User: The target is a DUF1257 domain-containing protein from Cyanophyceae, or possibly one domain of it, and the binder is a 92-residue minibinder.

Target sequence: MSHLSILPTVLRDAEALAATLASLDLPWRWGGELVGFAGERQAVTLQLQLKDGQGLGWAAMDDGSLALVGDLQRLSRNTALQRLLGRITRAYAARAALEEARLAVPTASIELRV

Starting binder sequence: MLIKVKKQELTKKQFKQAIADFEKYKEETDMGKLIFITSKKEQDYLLKKLIEILEKFILKYGTKINLIILFNLDDGSLDKFIVEFIPDKDLQ

Backbone model:
Amino acid sequence: MSHLSILPTVLRDAEALAATLASLDLPWRWGGELVGFAGERQAVTLQLQLKDGQGLGWAAMDDGSLALVGDLQRLSRNTALQRLLGRITRAYAARAALEEARLAVPTASIELRV
Amino acid sequence: MLIKVKKQELTKKQFKQAIADFEKYKEETDMGKLIFITSKKEQDYLLKKLIEILEKFILKYGTKINLIILFNLDDGSLDKFIVEFIPDKDLQ
């Protein structure tokens, strides 16, 4: 039996996350709800639009973080999706680091590839 | 955290091949980021500063990142720096 879970992440900036998803050519949209198999509904700040219809997104929490919303049992069995989430975190972190680097060394030409 | 730096001088052809190889295989591994810098001056300062910034962000986000920095020298050669950030739990 599947349920929507809300899992903490280190991500905080929804606009940076959206830009990250776009840079990875991942289909996404603002807002909406994720619906679990038991009919539970969870509003999200943004979500991935995966081909298999798998509900996966991020919701803003009271502490200012973005929590991952999705079916934990399906996520735990999907190694490719786990690697994708790791890649998203790496790209988000790399984007933030390069923006800081460009401010610190404005005379350099810096490119990001993830 | 241990930071390992390896310098490798590349031709323009080797540089193009390294980019192609990275793009072809990047999704098959949990590899770090590939970053290109075309500054011709202050190479040591730029490398040090970028390593400091990336170390801060690796620690903050708990990610694995290998940094490859390429500099364009006045003579048209390219230096490839491979920087590896190894968390303490992986040291033996």

What is the site like?

Model: It lies mainly along the target's alanine-rich helix from G86 to A104, the following loop, and the strand from S109 to R113. All structures and outcomes here come from computation, with no measured affinities behind them.

User: Each trial changes the reference, the best binder so far. What about Y61→S, in the binder's second helix?

Model: The starting binder cannot be placed reliably, so Y61's contacts are unknown. The change is expected to reduce affinity. The variant's placement is also uncertain, leaving no structural explanation.

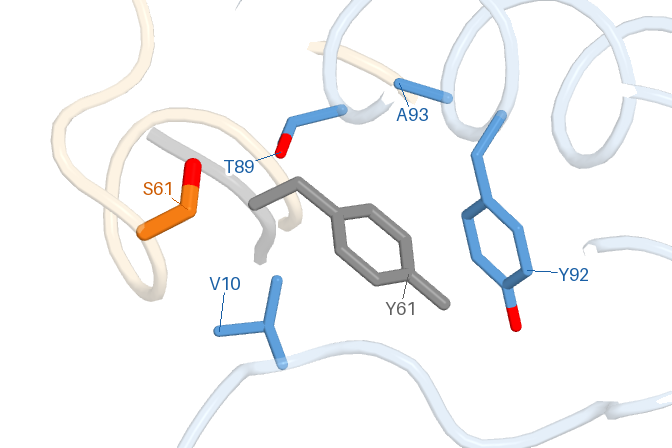
Y61→S near target V10, Y92 and A93, with the old side chain gray, the new one orange and target residues blue. These views use one predicted model apiece and draw its polar contacts as dashes; a bond that most other predictions lack is treated as absent in the text.

User: And T63→Q, in a binder loop?

Model: T63's partners are likewise unknown. Glutamine is expected to reduce affinity, and there is again no dependable pose to show why.

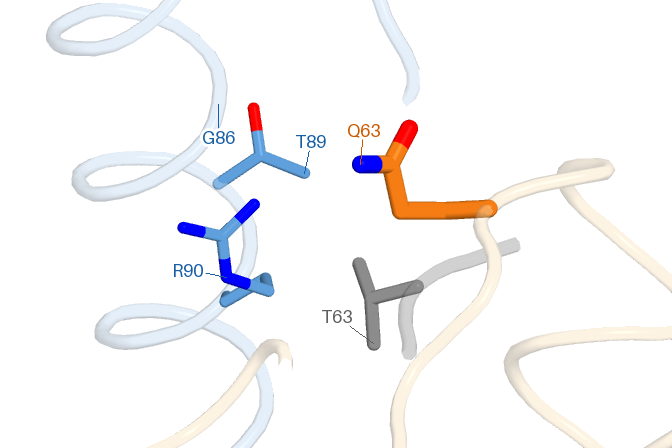
T63→Q beside target G86, T89 and R90.

User: What does L46→V do in the second helix?

Model: L46 has no contacts that can be trusted. This change is expected to enhance affinity, and the variant becomes the reference. The binder now takes a defined pose, with V46 against target V105. Valine may suit that nonpolar spot, though leucine's disadvantage is unexplained.

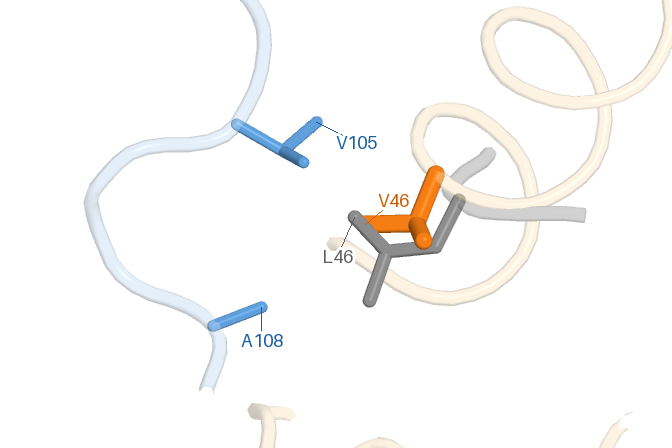
L46→V with target V105 and A108.

User: How about I53→R together with I65→M?

Model: Binder I53, in the second helix, rests on target A97, E100 and A101, while I65, in a loop, meets target R90 and A94. The pair is expected to reduce affinity greatly, and no reliable pose remains. Burying a charge against alanines could be costly, but the two effects cannot be separated.

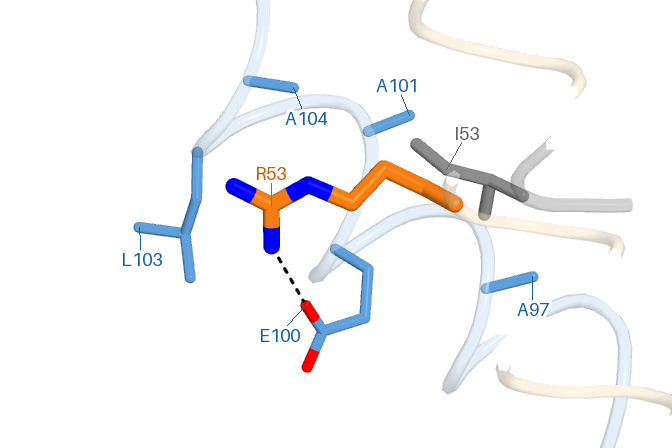
I53→R facing target A97, E100 and A101.

User: What about G32→V, in the binder's second strand?

Model: G32 only grazes target L112 and R113. Valine is expected to enhance affinity and is carried forward. Its own contacts with target A94, L112 and R113 are light, but binder K33 now leans on target R113, and backbone hydrogen bonds appear from binder T29 to target R90 and from binder I35 to target E111. Valine favors strand geometry, so it may steady a segment that glycine leaves flexible.

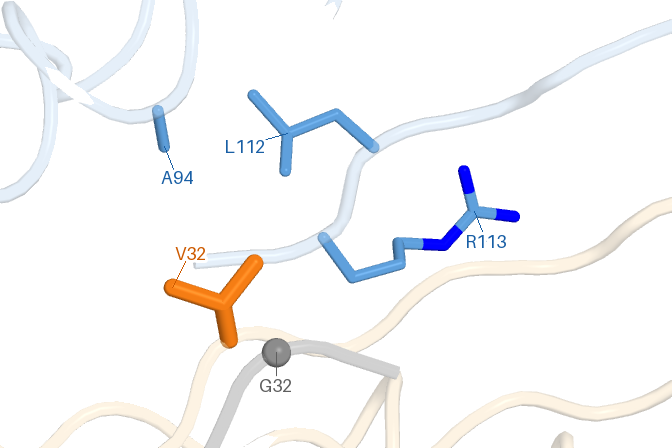
G32→V near target A94, L112 and R113.

User: How does Y61→Q compare with that reference?

Model: Here binder Y61 nestles against target V10, L11, Y92 and A93. Glutamine is expected to reduce affinity sharply, and the placement becomes uncertain. With serine also ranking lower, this hydrophobic patch seems to prefer an aromatic ring to a smaller polar group.

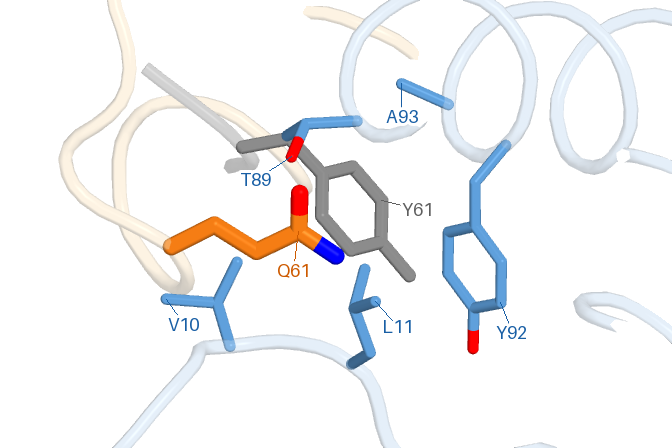
Y61→Q among target V10, L11, Y92 and A93.

User: And I53→M alone?

Model: Binder I53 still covers target A97, E100 and A101. The change is expected to reduce affinity greatly, with no clear pose to inspect. Methionine is nonpolar too, so isoleucine's compact, branched shape probably matters against this helix.

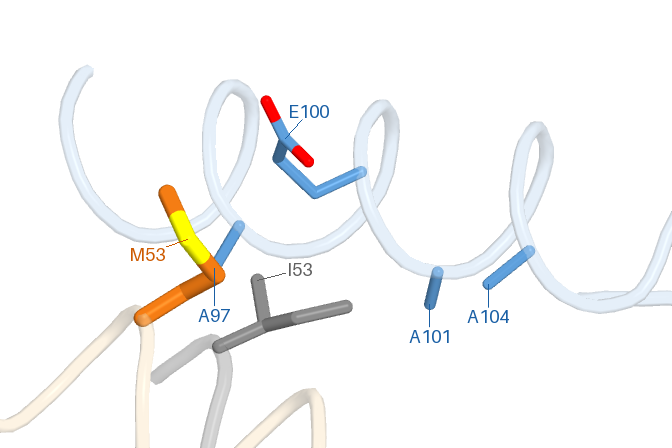
I53→M beside target A97, E100 and A101.

User: What happens with I35→Y plus E42→D?

Model: Binder I35, in the second strand, pairs its backbone with target E111, and E42, in the second helix, hydrogen-bonds to target T107. Together the changes are expected to reduce affinity steeply. The new contacts cannot be assigned. Aspartate may be too short for that hydrogen bond, but tyrosine could also contribute.

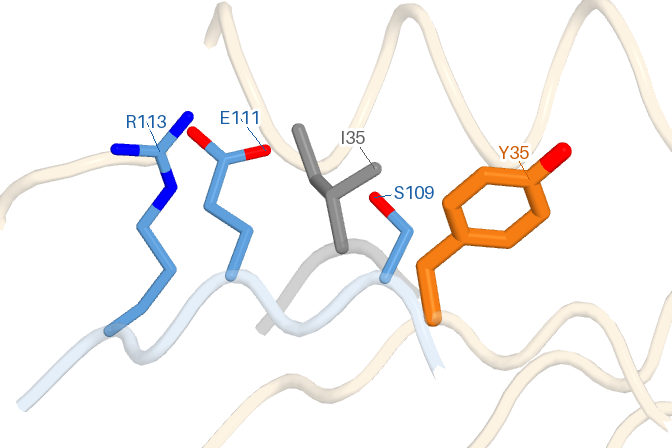
I35→Y with target S109, E111 and R113.

User: What about E42→F?

Model: This replaces the same partner of target T107. It is expected to reduce affinity by a wide margin, and the binder has no settled position. Phenylalanine's side chain cannot make glutamate's hydrogen bond, which is a plausible cause.

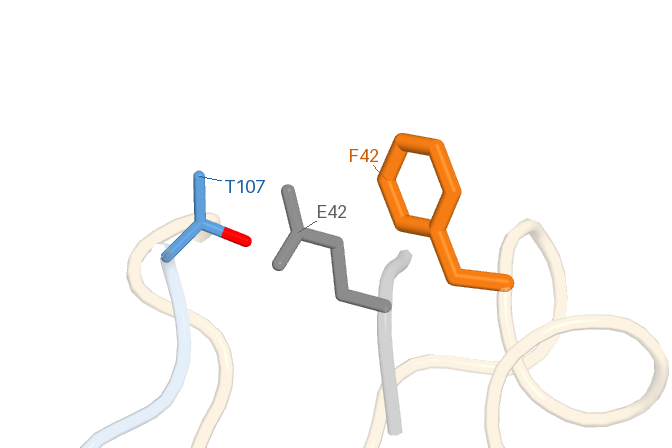
E42→F next to target T107.

User: And L54→F, in the second helix?

Model: Binder L54 just brushes target A97. Phenylalanine is expected to enhance affinity greatly, giving a new reference. The ring lies on target A94 and A97, probably filling space above their small side chains. That appears to outweigh the packing lost between binder K33, L34 and K49 and target R113, L112 and A104, respectively.

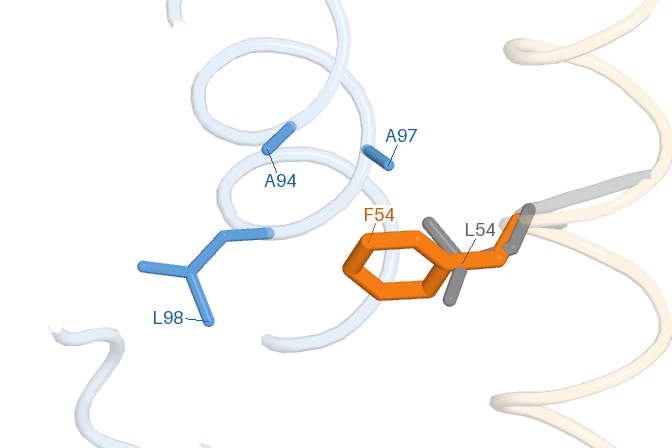
L54→F near target A94, A97 and L98.

User: What does F36→Y do in the second strand?

Model: Binder F36 lightly touches target S109, I110 and E111. Affinity is expected to stay about the same, so the reference stands. Tyrosine sits against target V105, A108 and I110, while binder E42 loses its bond to target T107. The gain and loss may cancel.

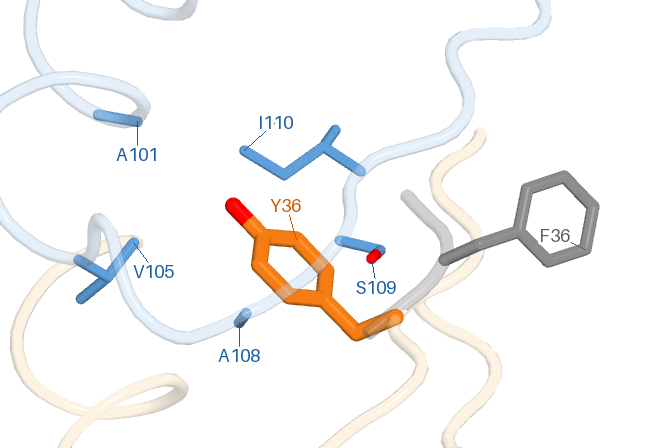
F36→Y near target V105, A108 and I110, with the old binder laid onto the new pose.

User: How about E42→P?

Model: In the reference, binder E42 retains its hydrogen bond to target T107. Proline is expected to reduce affinity severely, and no trustworthy pose emerges. It may disturb the helix, but the aspartate and phenylalanine trials suggest a shared cause, the loss of glutamate's polar reach.

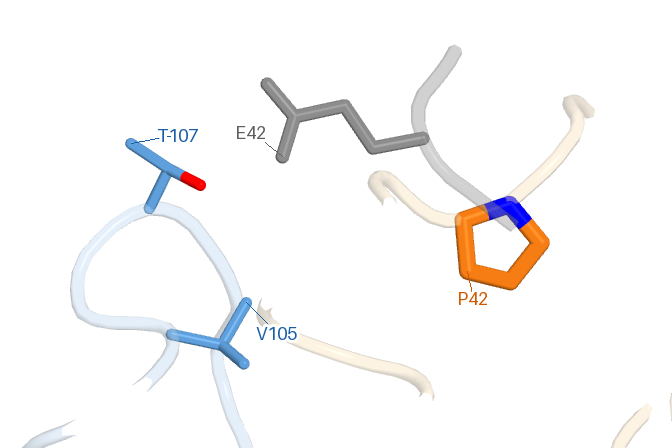
E42→P near target V105 and T107, with the variant laid onto the earlier design's pose.

User: And F22→W with Y45→L?

Model: Binder F22, in the first helix, lies against target R113, and Y45, in the second, skims target A104 and V105. The pair is expected to leave affinity essentially unchanged and is not kept. Tryptophan maintains the arginine contact, while leucine has no consistent partner. Perhaps either ring serves at 22 and little is lost at 45.

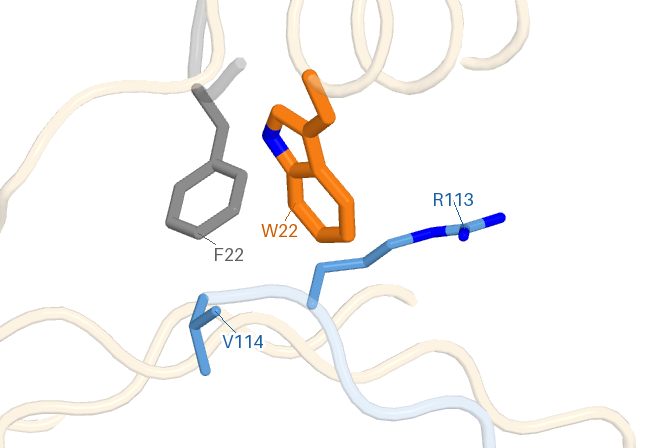
F22→W beside target R113 and V114.

User: What about K33→L and F36→V, both in the second strand?

Model: Binder K33 now rests on target V114, and F36 has only glancing contact with target S109 through E111. This combination is expected to enhance affinity, and both changes enter the reference. L33 lies against target R113 and forms a backbone hydrogen bond with it, while V36 meets target I110. Binder E27 also gains packing with target R87, and binder V32 with target R90 and A94. The strand may sit more snugly, though neither change can be credited alone.

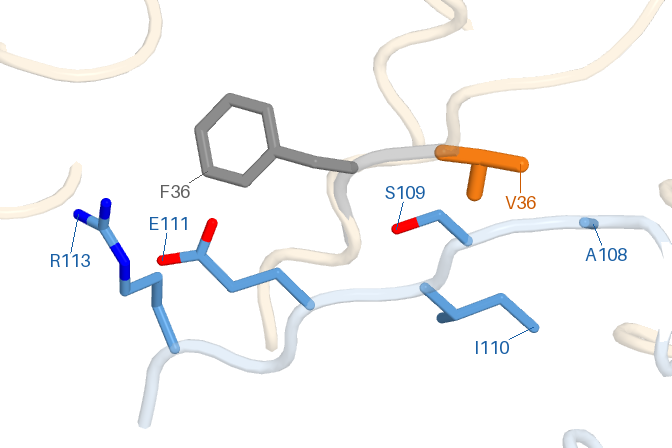
F36→V alongside target A108, S109, I110 and E111.

User: How does K64→Q fare?

Model: K64, in a binder loop, scarcely reaches target R90. No real shift in affinity is expected, and lysine stays. Glutamine's contact is equally faint, suggesting a peripheral position.

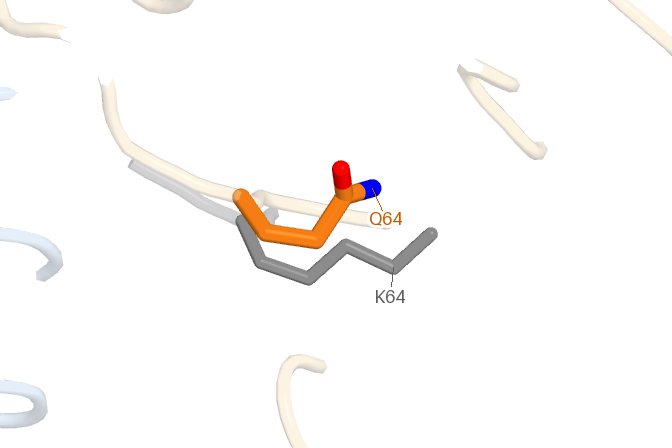
K64→Q, with no target residue close enough to be drawn.

User: And I35→V?

Model: Binder I35 both packs against target E111 and pairs with its backbone. Expected affinity is about level, so isoleucine remains. Valine loses the packing but preserves the hydrogen bond, which is probably the more important interaction.

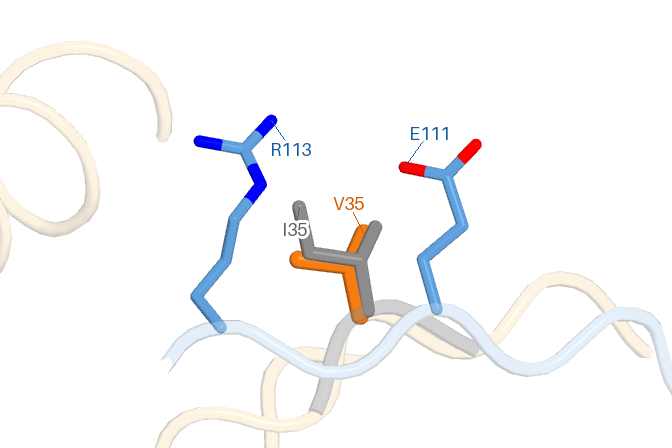
I35→V with target E111 and R113.

User: What about I35→K combined with V46→F?

Model: Binder I35 has those same contacts, and V46 touches target V105 and A108. The pair is expected to make little difference to affinity, and the reference holds. K35 keeps both interactions with target E111 and adds a salt bridge to it, but approaches the like charge of target R113. F46 contacts target V105, T107 and A108, while binder Y45 loses its packing on target V105. These effects may offset one another.

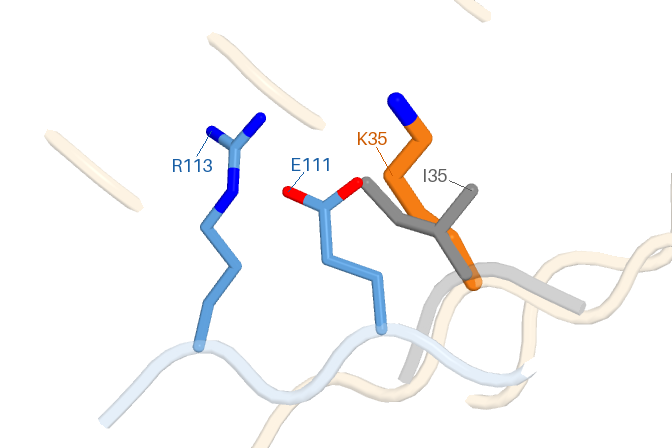
I35→K near target E111 and R113.

User: And K64→L?

Model: Binder K64 still only grazes target R90. Leucine is expected to leave affinity much as it is and is not adopted. It makes the same marginal contact, which may explain why charged, polar and nonpolar residues rank alike here.

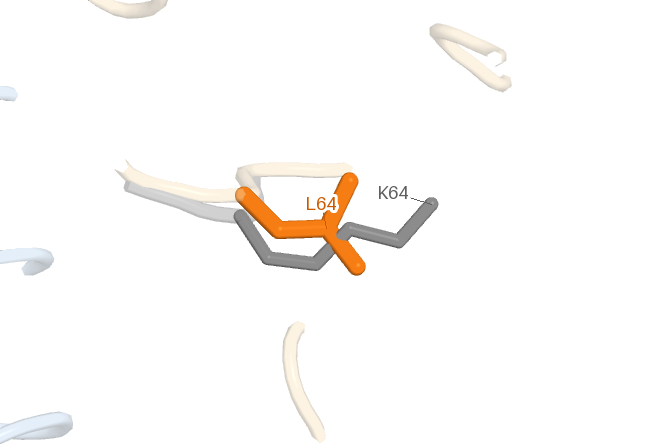
K64→L, with no target residue within drawing distance.

User: Which design ranks highest overall?

Model: The reference carrying G32→V, K33→L, F36→V, L46→V and L54→F. Together these changes are expected to enhance affinity greatly over the start, and the interface is predicted with confidence.

Final binder sequence: MLIKVKKQELTKKQFKQAIADFEKYKEETDMVLLIVITSKKEQDYVLKKLIEIFEKFILKYGTKINLIILFNLDDGSLDKFIVEFIPDKDLQ

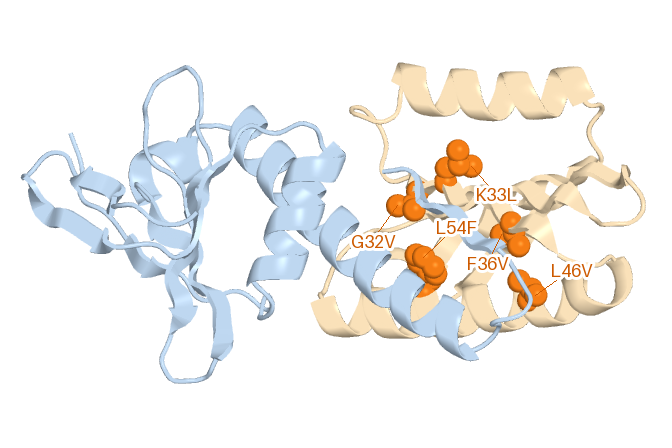
The whole final complex, with the target pale blue, the binder pale orange and side chains that differ from the start as orange spheres.

User: What does this target want from a binder?

Model: The predictions favor a strand that pairs with the target's own, joining the backbones of binder L33, I35 and I37 to target R113, E111 and S109. Valine is preferred to glycine at binder position 32, and nonpolar L33 and V36 are favored as a pair.

They also favor well-fitted hydrophobic side chains along the binder's second helix: valine at 46 against target V105, branched isoleucine at 53 over target A97 and A101, phenylalanine at 54 over target A94 and A97, and tyrosine at 61 by target V10 and Y92. Glutamate at binder position 42 supplies a hydrogen bond to target T107. Modelled salt bridges link binder E23 and K56 to target R113 and E100, though no trial tests them.

Binder position 64 tolerates varied side chains, as 35 appears to when its backbone pairing survives. The predictions argue against small polar residues at 61, long flexible ones at 53, and giving up glutamate at 42.